# A minibinder against a Sphingomonas PqqD family protein

The binder covered a largely hydrophobic surface on its target, a PqqD family protein from an unclassified Sphingomonas. That surface runs across several strands and into a pocket between the neighbouring helices.

Target sequence, possibly a single domain: MTLTRAEGWLVASVSDEILMLNIERGEYVGLNETGAVIWELLETPQTIEQLVASLLTRFEVDAVQATAEVNAFIEQAMQKGMVQQR

Starting binder, 91 residues: SKQEFFEKFAKYVKKNSYEEGYSDYAYKPRGKNEPIRKLFDLGIRLLLLEDEEIKEEFLEKMEEFSELEDEEEKAEKAQEIVEIFEEKLNQ

This is the structural model for those sequences.
Amino acid sequence: MTLTRAEGWLVASVSDEILMLNIERGEYVGLNETGAVIWELLETPQTIEQLVASLLTRFEVDAVQATAEVNAFIEQAMQKGMVQQR
Amino acid sequence: SKQEFFEKFAKYVKKNSYEEGYSDYAYKPRGKNEPIRKLFDLGIRLLLLEDEEIKEEFLEKMEEFSELEDEEEKAEKAQEIVEIFEEKLNQ
């Protein structure tokens, strides 16, 4: 399963974080530093395994916990139309 | 452009508009009835308009808002701004 950024969002960086706005729905989502890194990585197609591996190289996090949190983030991001399966 | 307005607006929304996130990587917005939430929702409504004068007026008010640090003062200022612009939009 390969994941990509969906269209229709304005994106603004504030420090190491991101604010995203879905123009059609008027809905916004704030991403903290780790979420912003995930979004950055999705500039190119990624698998969940690739995202987790990248997070483990950038942050001091437990691999099992990071895997669970990436899956939870991606599930929510797909439901909100931020990320799509390729 | 919408992107330029949003970039200026976003700096005011950071963390002050959010509580706990959906996950460790994302933030949850404030409750929809909170004055600060209403203020940021107003910014989104204005972004969708083509009236650049009202957007500039709004950003000036957001700068005044951003100078406050006390949560109660911020909430009061947010409510004041919302009332001013709700009145403008109804005319």

Initially, the binder's first two helices lay against the target's strands around Leu19, Leu21 and Tyr28. Its second strand paired with target Gly30, and the loop before that strand placed binder Tyr25 among the target's helices. All structures and binding changes here were computed by a model that assessed predicted interfaces; none was measured.

## 1. Y27R

Tyr27, in the binder's second strand, hydrogen-bonded to target Glu17 and lay against Gly30, Leu31 and Asn32. The binder was changed by Y27R, and predicted binding was impaired.

The model could not place this variant confidently. Arginine might seem a natural partner for glutamate, but probably could not replace the ring's flat packing surface. The starting design remained the current lead.

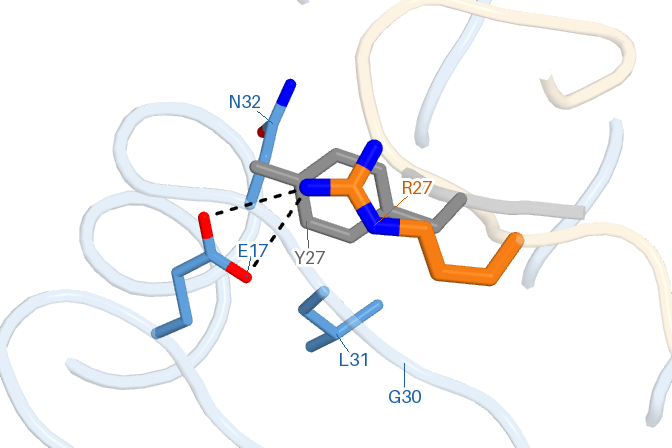
Y27R beside target Glu17, Gly30, Leu31 and Asn32, with the old side chain gray, the new one orange and target residues blue. Only one of the repeated predictions is pictured each time, with dashes for its possible hydrogen bonds; the text follows the consensus of the predictions, so the two can differ.

## 2. K11Q + D24V

Binder Lys11, in the first helix, grazed target Val14. Asp24, in the loop, made a backbone hydrogen bond to target Asn32 but sat near the like-charged Glu69. After K11Q + D24V, predicted affinity was about the same.

In a shifted pose, Gln11 bonded to the backbone of target Ser13, and Val24 met Leu31, Phe73 and Gln76. Binder Tyr18 lost contacts, perhaps offsetting any relief of charge repulsion. Neither substitution was kept.

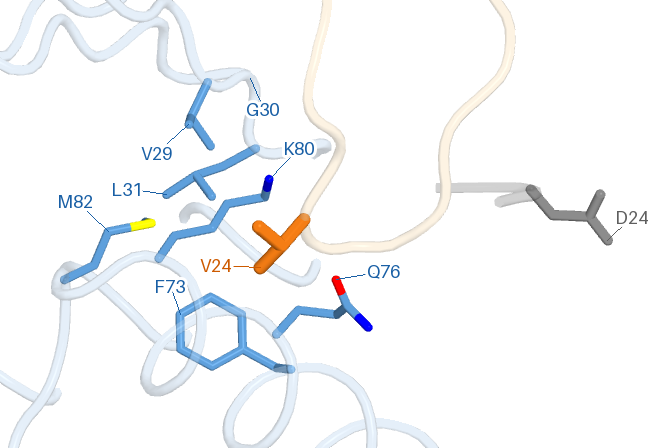
D24V near target Leu31, Phe73 and Gln76, with the old binder overlaid on the new pose.

## 3. Y18E

Tyr18, in the binder's first strand, touched target Leu19 and Tyr28 and hydrogen-bonded to the Gly30 backbone. The Y18E variant seemed, in the model, to bind about as strongly as the current lead.

Glu18 found no lasting partner, and the pose shifted, bringing binder Phe6 against target Tyr28. The tyrosine's contacts were apparently dispensable, but the substitution was not adopted.

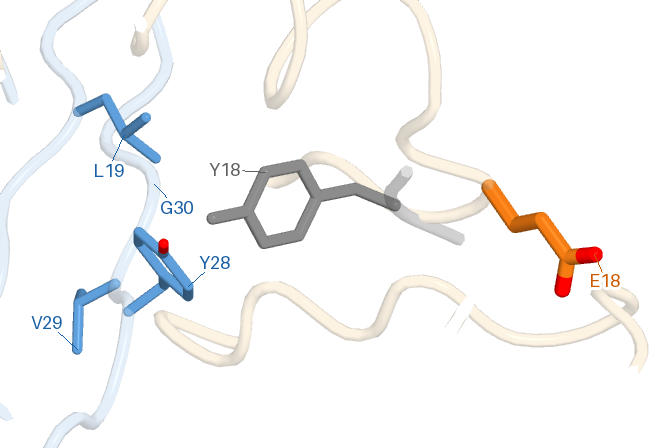
Y18E with target Leu19, Tyr28, Val29 and Gly30.

## 4. A10I + Y18I + Y25E

Binder Ala10, in the first helix, and Tyr18 both touched target Leu19, while Tyr25 filled the pocket lined by Ile38, Val70 and Phe73. When A10I + Y18I + Y25E was introduced, predicted binding declined.

The pose shifted: Ile10 added target Ala12, Ile18 only brushed Glu17, and Glu25 made no stable contact. Offering a charge to a greasy pocket was the likeliest cost, although it was not tested alone. The variant was discarded.

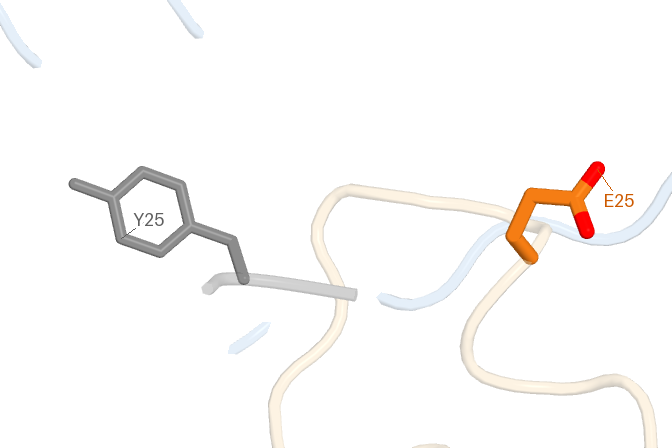
Y25E with the old binder overlaid on the new pose and no target residue near enough to draw.

## 5. E7N

Glu7, in the binder's first helix, only grazed target Ala12. The model suggested that E7N left affinity higher than before.

Asn7 lightly touched target Val11 and Ala12, and binder Tyr18 lost its hydrogen bond to Gly30. These contacts did not explain the gain. This variant became the current lead.

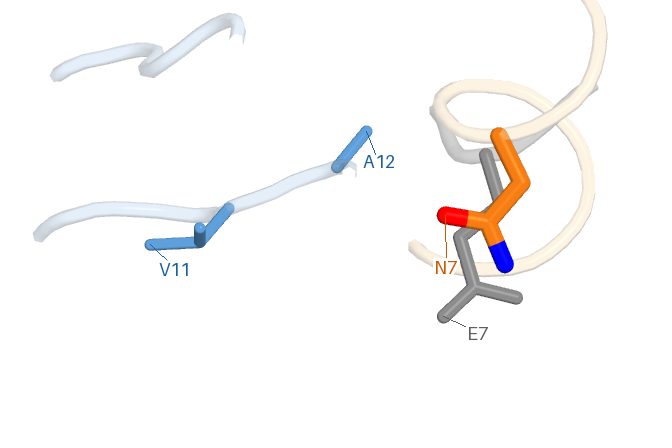
E7N beside target Val11 and Ala12.

## 6. K11W

Binder Lys11 now rested on target Val14. The binder was changed by K11W, and what followed was weaker predicted binding.

Tryptophan touched the same valine and nothing more. Its bulk found no new partner, though the contacts gave no clear reason for a decline. Lys11 stayed.

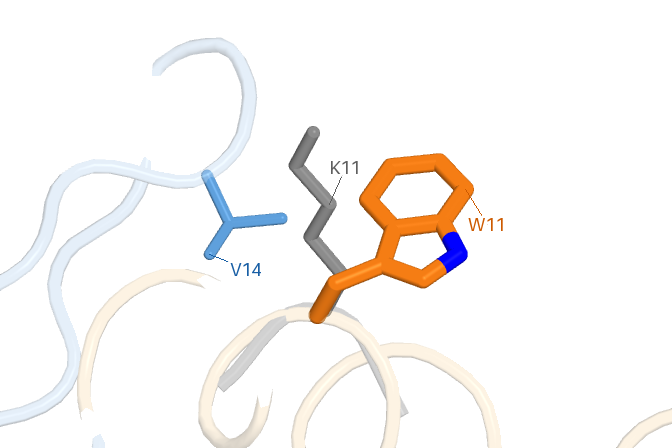
K11W next to target Val14.

## 7. Y22F + Y25F + L47A

Tyr22, in the binder's first strand, lay against target Gln76 and hydrogen-bonded to Lys80. Tyr25 occupied the pocket, and Leu47, in the second helix, touched target Leu10 and Leu21. After Y22F + Y25F + L47A, predicted affinity was higher.

Phe22 lost the hydrogen bond but added target Val29, while Phe25 kept the pocket contacts. Ala47 fell out of contact, and binder Lys2 and Gln3 reached target Leu10. Shedding a hydroxyl may have made a ring cheaper to bury, but no single substitution could be credited. All three were carried forward.

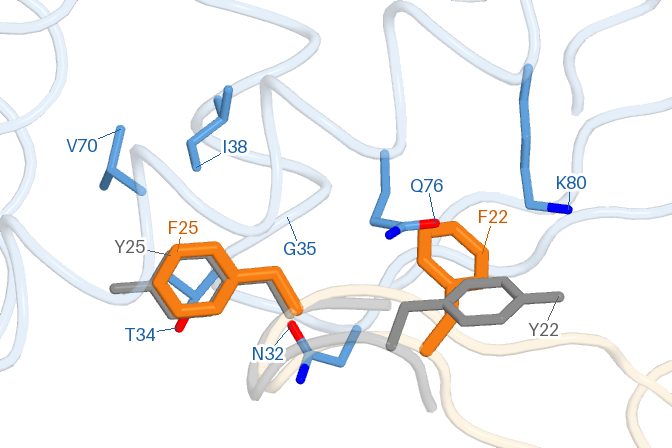
Y25F and Y22F with target Asn32, Thr34, Gly35, Ile38, Val70, Gln76 and Lys80.

## 8. P29L + F40Y

Pro29, in the binder's second strand, touched target Tyr28 and Val29. Phe40, in the second helix, made a backbone hydrogen bond to that same tyrosine. The P29L + F40Y variant was predicted to bind far more strongly than the current lead.

Leu29 reached target Leu19 and formed a backbone-to-backbone hydrogen bond with Tyr28. Proline lacks an amide hydrogen, so replacing it plausibly extended the strand pairing. Binder Tyr40 and Phe9 also settled against target Tyr28. Both substitutions joined the current lead.

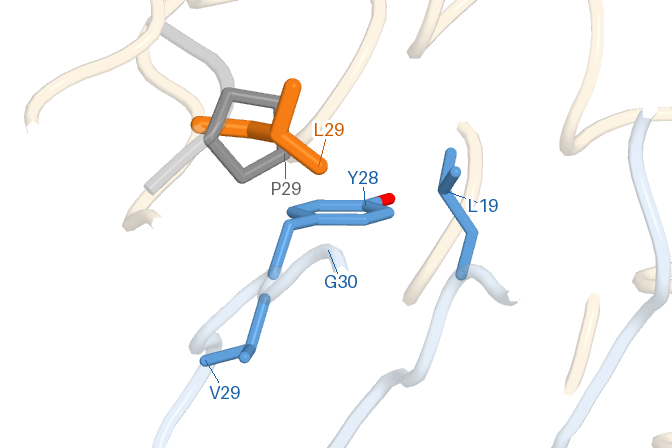
P29L with target Leu19, Tyr28, Val29 and Gly30.

## 9. Y27L

Binder Tyr27 still hydrogen-bonded to target Glu17 and paired with Gly30. When Y27L was introduced, predicted binding declined sharply.

Leu27 held no stable contact, and binder Phe9 and Val13 came away from target Tyr28. With arginine and leucine both faring poorly, this position seemed to need tyrosine's ring, its hydroxyl, or both. Tyr27 was retained.

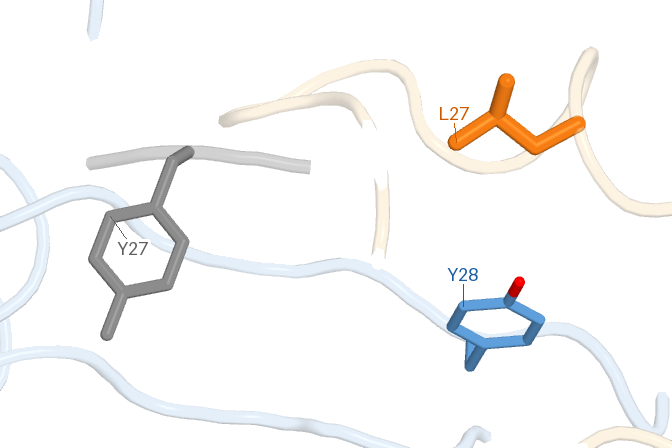
Y27L with target Tyr28, the old binder overlaid on the new pose.

## 10. A26Y + Y27L

Binder Ala26 touched target Phe73, just ahead of Tyr27 and its bond to Glu17. The model suggested that A26Y + Y27L left affinity far lower than before.

Tyr26 spread across target Val29, Leu31, Phe73, Gln76 and Met82. Leu27 kept the Gly30 pairing this time but could not hydrogen-bond to Glu17. The added packing evidently did not make up for losing Tyr27, and the pair was dropped.

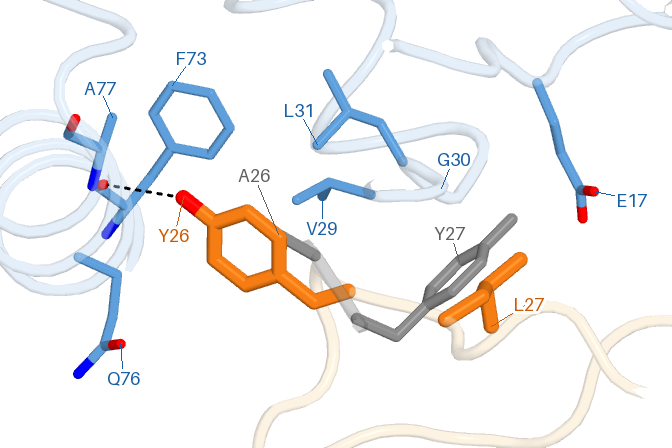
Y27L and A26Y with target Glu17, Val29, Gly30, Leu31, Phe73, Gln76 and Ala77.

## 11. K2R + A26R + Y40F

Lys2, in the binder's first helix, touched target Leu10 and Ile23; Ala26 touched Phe73, and Tyr40 lay on Tyr28. The binder was changed by K2R + A26R + Y40F, and predicted binding was severely impaired.

The binder docked differently. Arg2 lost contact, Arg26 bonded to target Tyr28, and Phe40 moved onto Leu19, Met20 and Leu21. A long, charged residue may have suited the original hydrophobic surroundings of position 26 poorly, but the effects could not be separated. None was kept.

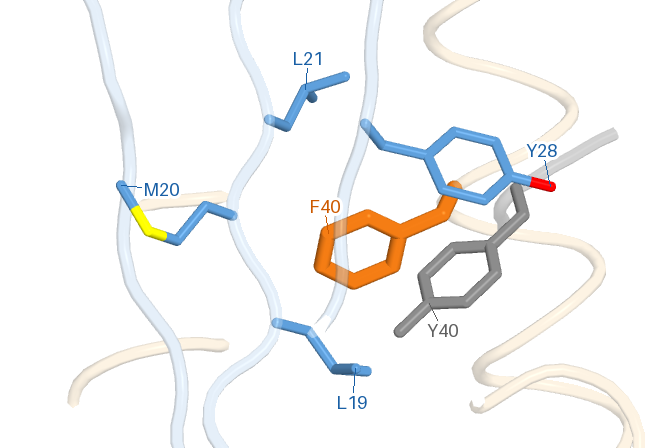
Y40F with target Leu19, Met20, Leu21 and Tyr28, the old binder overlaid on the new pose.

## 12. N7F + K11E + F22M

Binder Asn7 skimmed target Val11 and Ala12, Lys11 skimmed Val14, and Phe22 lay against Val29, Gln76 and Lys80. After N7F + K11E + F22M, predicted affinity was much lower.

Phe7 met target Ala12 and Ser13, while Glu11 and Met22 kept their predecessors' partners. Binder Lys2 and Gln3 both left target Leu10, hinting that the tip of the first helix had been displaced. The current lead was unchanged.

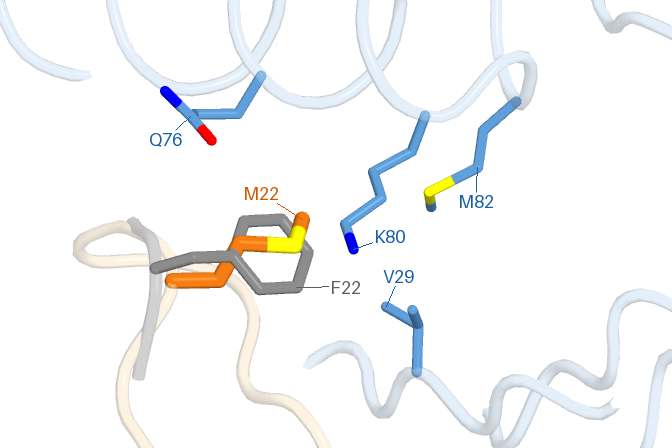
F22M with target Val29, Gln76, Lys80 and Met82.

## 13. Y40L

Binder Tyr40 engaged target Tyr28 through both its ring and its backbone. In the model, the Y40L variant seemed to bind about as strongly as the current lead.

Leu40 kept the backbone hydrogen bond but lost the packing. The ring therefore looked optional, pointing indirectly to P29L as the main source of the gain in variant 8. Tyr40 stayed.

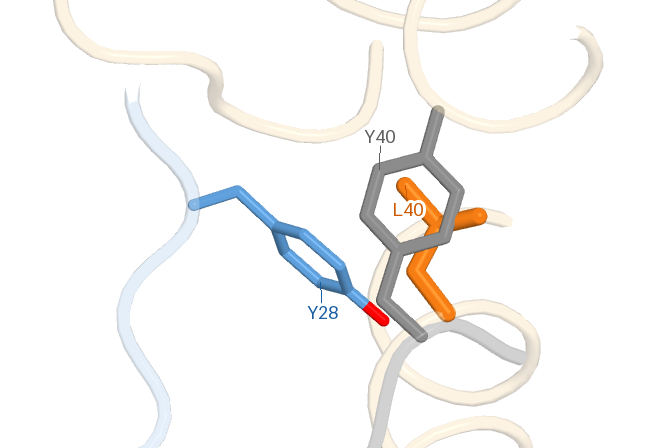
Y40L beside target Tyr28.

## 14. F9L + K11L + S23D

In the binder's first helix, Phe9 touched target Tyr28 and Lys11 grazed Val14; in its first strand, Ser23 touched Phe73. When F9L + K11L + S23D was introduced, predicted binding fell steeply.

Both leucines kept the old partners, while Asp23 left target Phe73 for Gln76 and a salt bridge with Lys80. Binder Lys2, Gln3 and Val13 lost hydrophobic contacts, which an exposed ion pair probably could not repay. The variant was set aside.

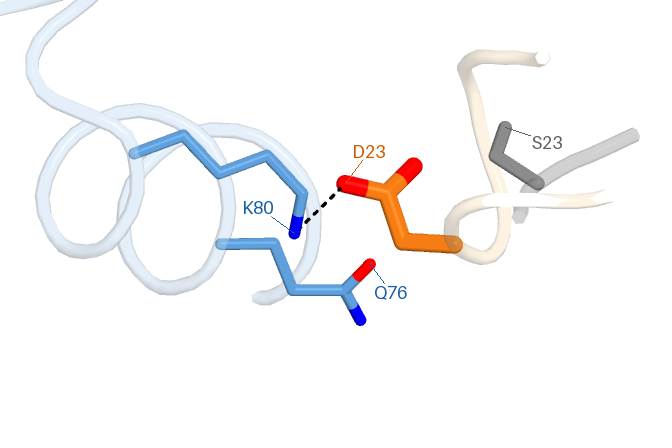
S23D with target Gln76 and Lys80, the old binder overlaid on the new pose.

## 15. F6L + Y40V + I44Y

Phe6, in the binder's first helix, spanned target Leu10 to Ala12, Leu19 to Leu21, and Tyr28. In the second helix, Tyr40 touched Tyr28, and Ile44 touched Leu21, Ile23, Gly26 and Tyr28. The model suggested that F6L + Y40V + I44Y lowered affinity.

Leu6 only brushed target Val11 and Ala12, Val40 lost the backbone bond, and Tyr44 retained just Leu21 and Tyr28. Thinner coverage of the hydrophobic strands was the likely cause, and none of these was adopted.

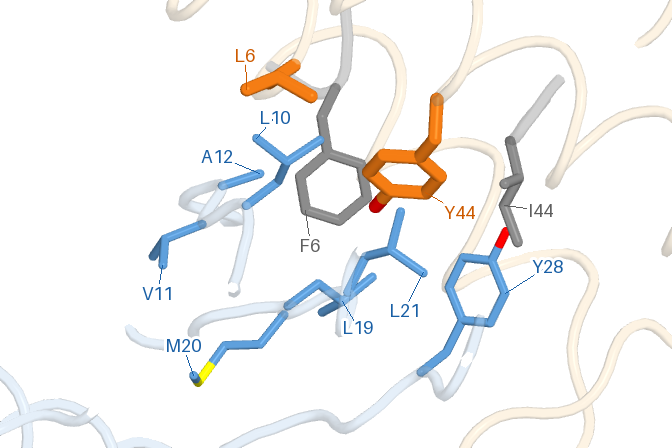
F6L and I44Y with target Leu10, Val11, Ala12, Leu19, Met20, Leu21 and Tyr28.

## 16. N7F + F22D

Binder Asn7 lay lightly on target Val11 and Ala12, and Phe22 rested on Val29, Gln76 and Lys80. The binder was changed by N7F + F22D, and predicted binding was greatly impaired.

Phe7 grazed target Ala12 and Ser13. Asp22 found no lasting partner, not even Lys80. Lost packing was a plausible cause, but N7F also appeared in variant 12 and may have contributed to both declines. The pair was not kept.

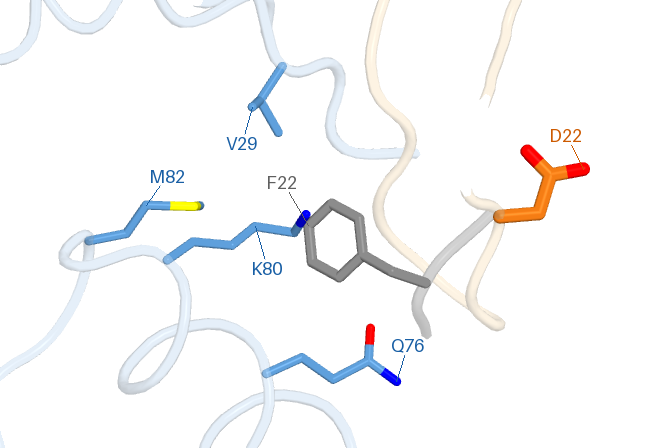
F22D with target Val29, Gln76, Lys80 and Met82.

## The best design and what the predictions favor

Variant 8 was the best overall, carrying E7N + Y22F + Y25F + P29L + F40Y + L47A. It had a confidently modelled interface and far stronger predicted binding than the starting design.

Final binder: SKQEFFNKFAKYVKKNSYEEGFSDFAYKLRGKNEPIRKLYDLGIRLALLEDEEIKEEFLEKMEEFSELEDEEEKAEKAQEIVEIFEEKLNQ

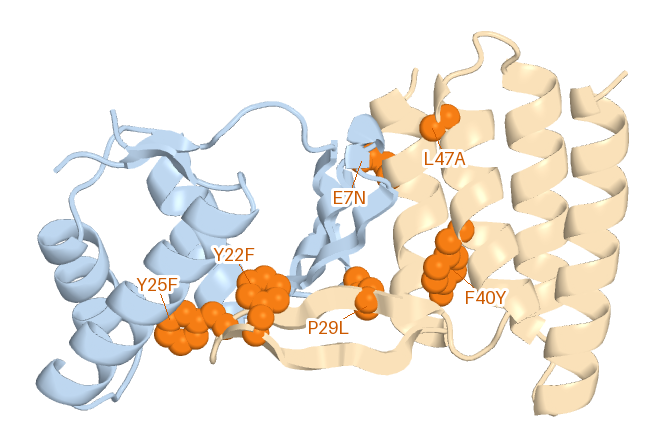
The final complex, with the target pale blue, the binder pale orange and side chains that differ from the start as orange spheres.

The predictions favored a binder that paired its backbone with target Tyr28, Gly30 and Asn32 and packed hydrophobic side chains on either side. The clearest preference was for tyrosine at binder position 27, reaching target Glu17. Leucine at 29 allowed the strand pairing to continue, and Asn7 was preferred to glutamate for unclear reasons.

Evidence from combined substitutions also favored binder Phe25 in the pocket of target Ile38, Val70 and Phe73, Phe22 against Val29 and Lys80, and Phe6 and Ile44 over the patch around Leu21. Binder positions 18 and 40 appeared more tolerant.

The predictions argued against replacing binder Tyr27 with arginine or leucine and, less directly, against proline at 29. Large aromatics at 7 or 11 and new charges at 22, 23, 25 or 26 also accompanied weaker predicted binding, though only K11W was tested alone.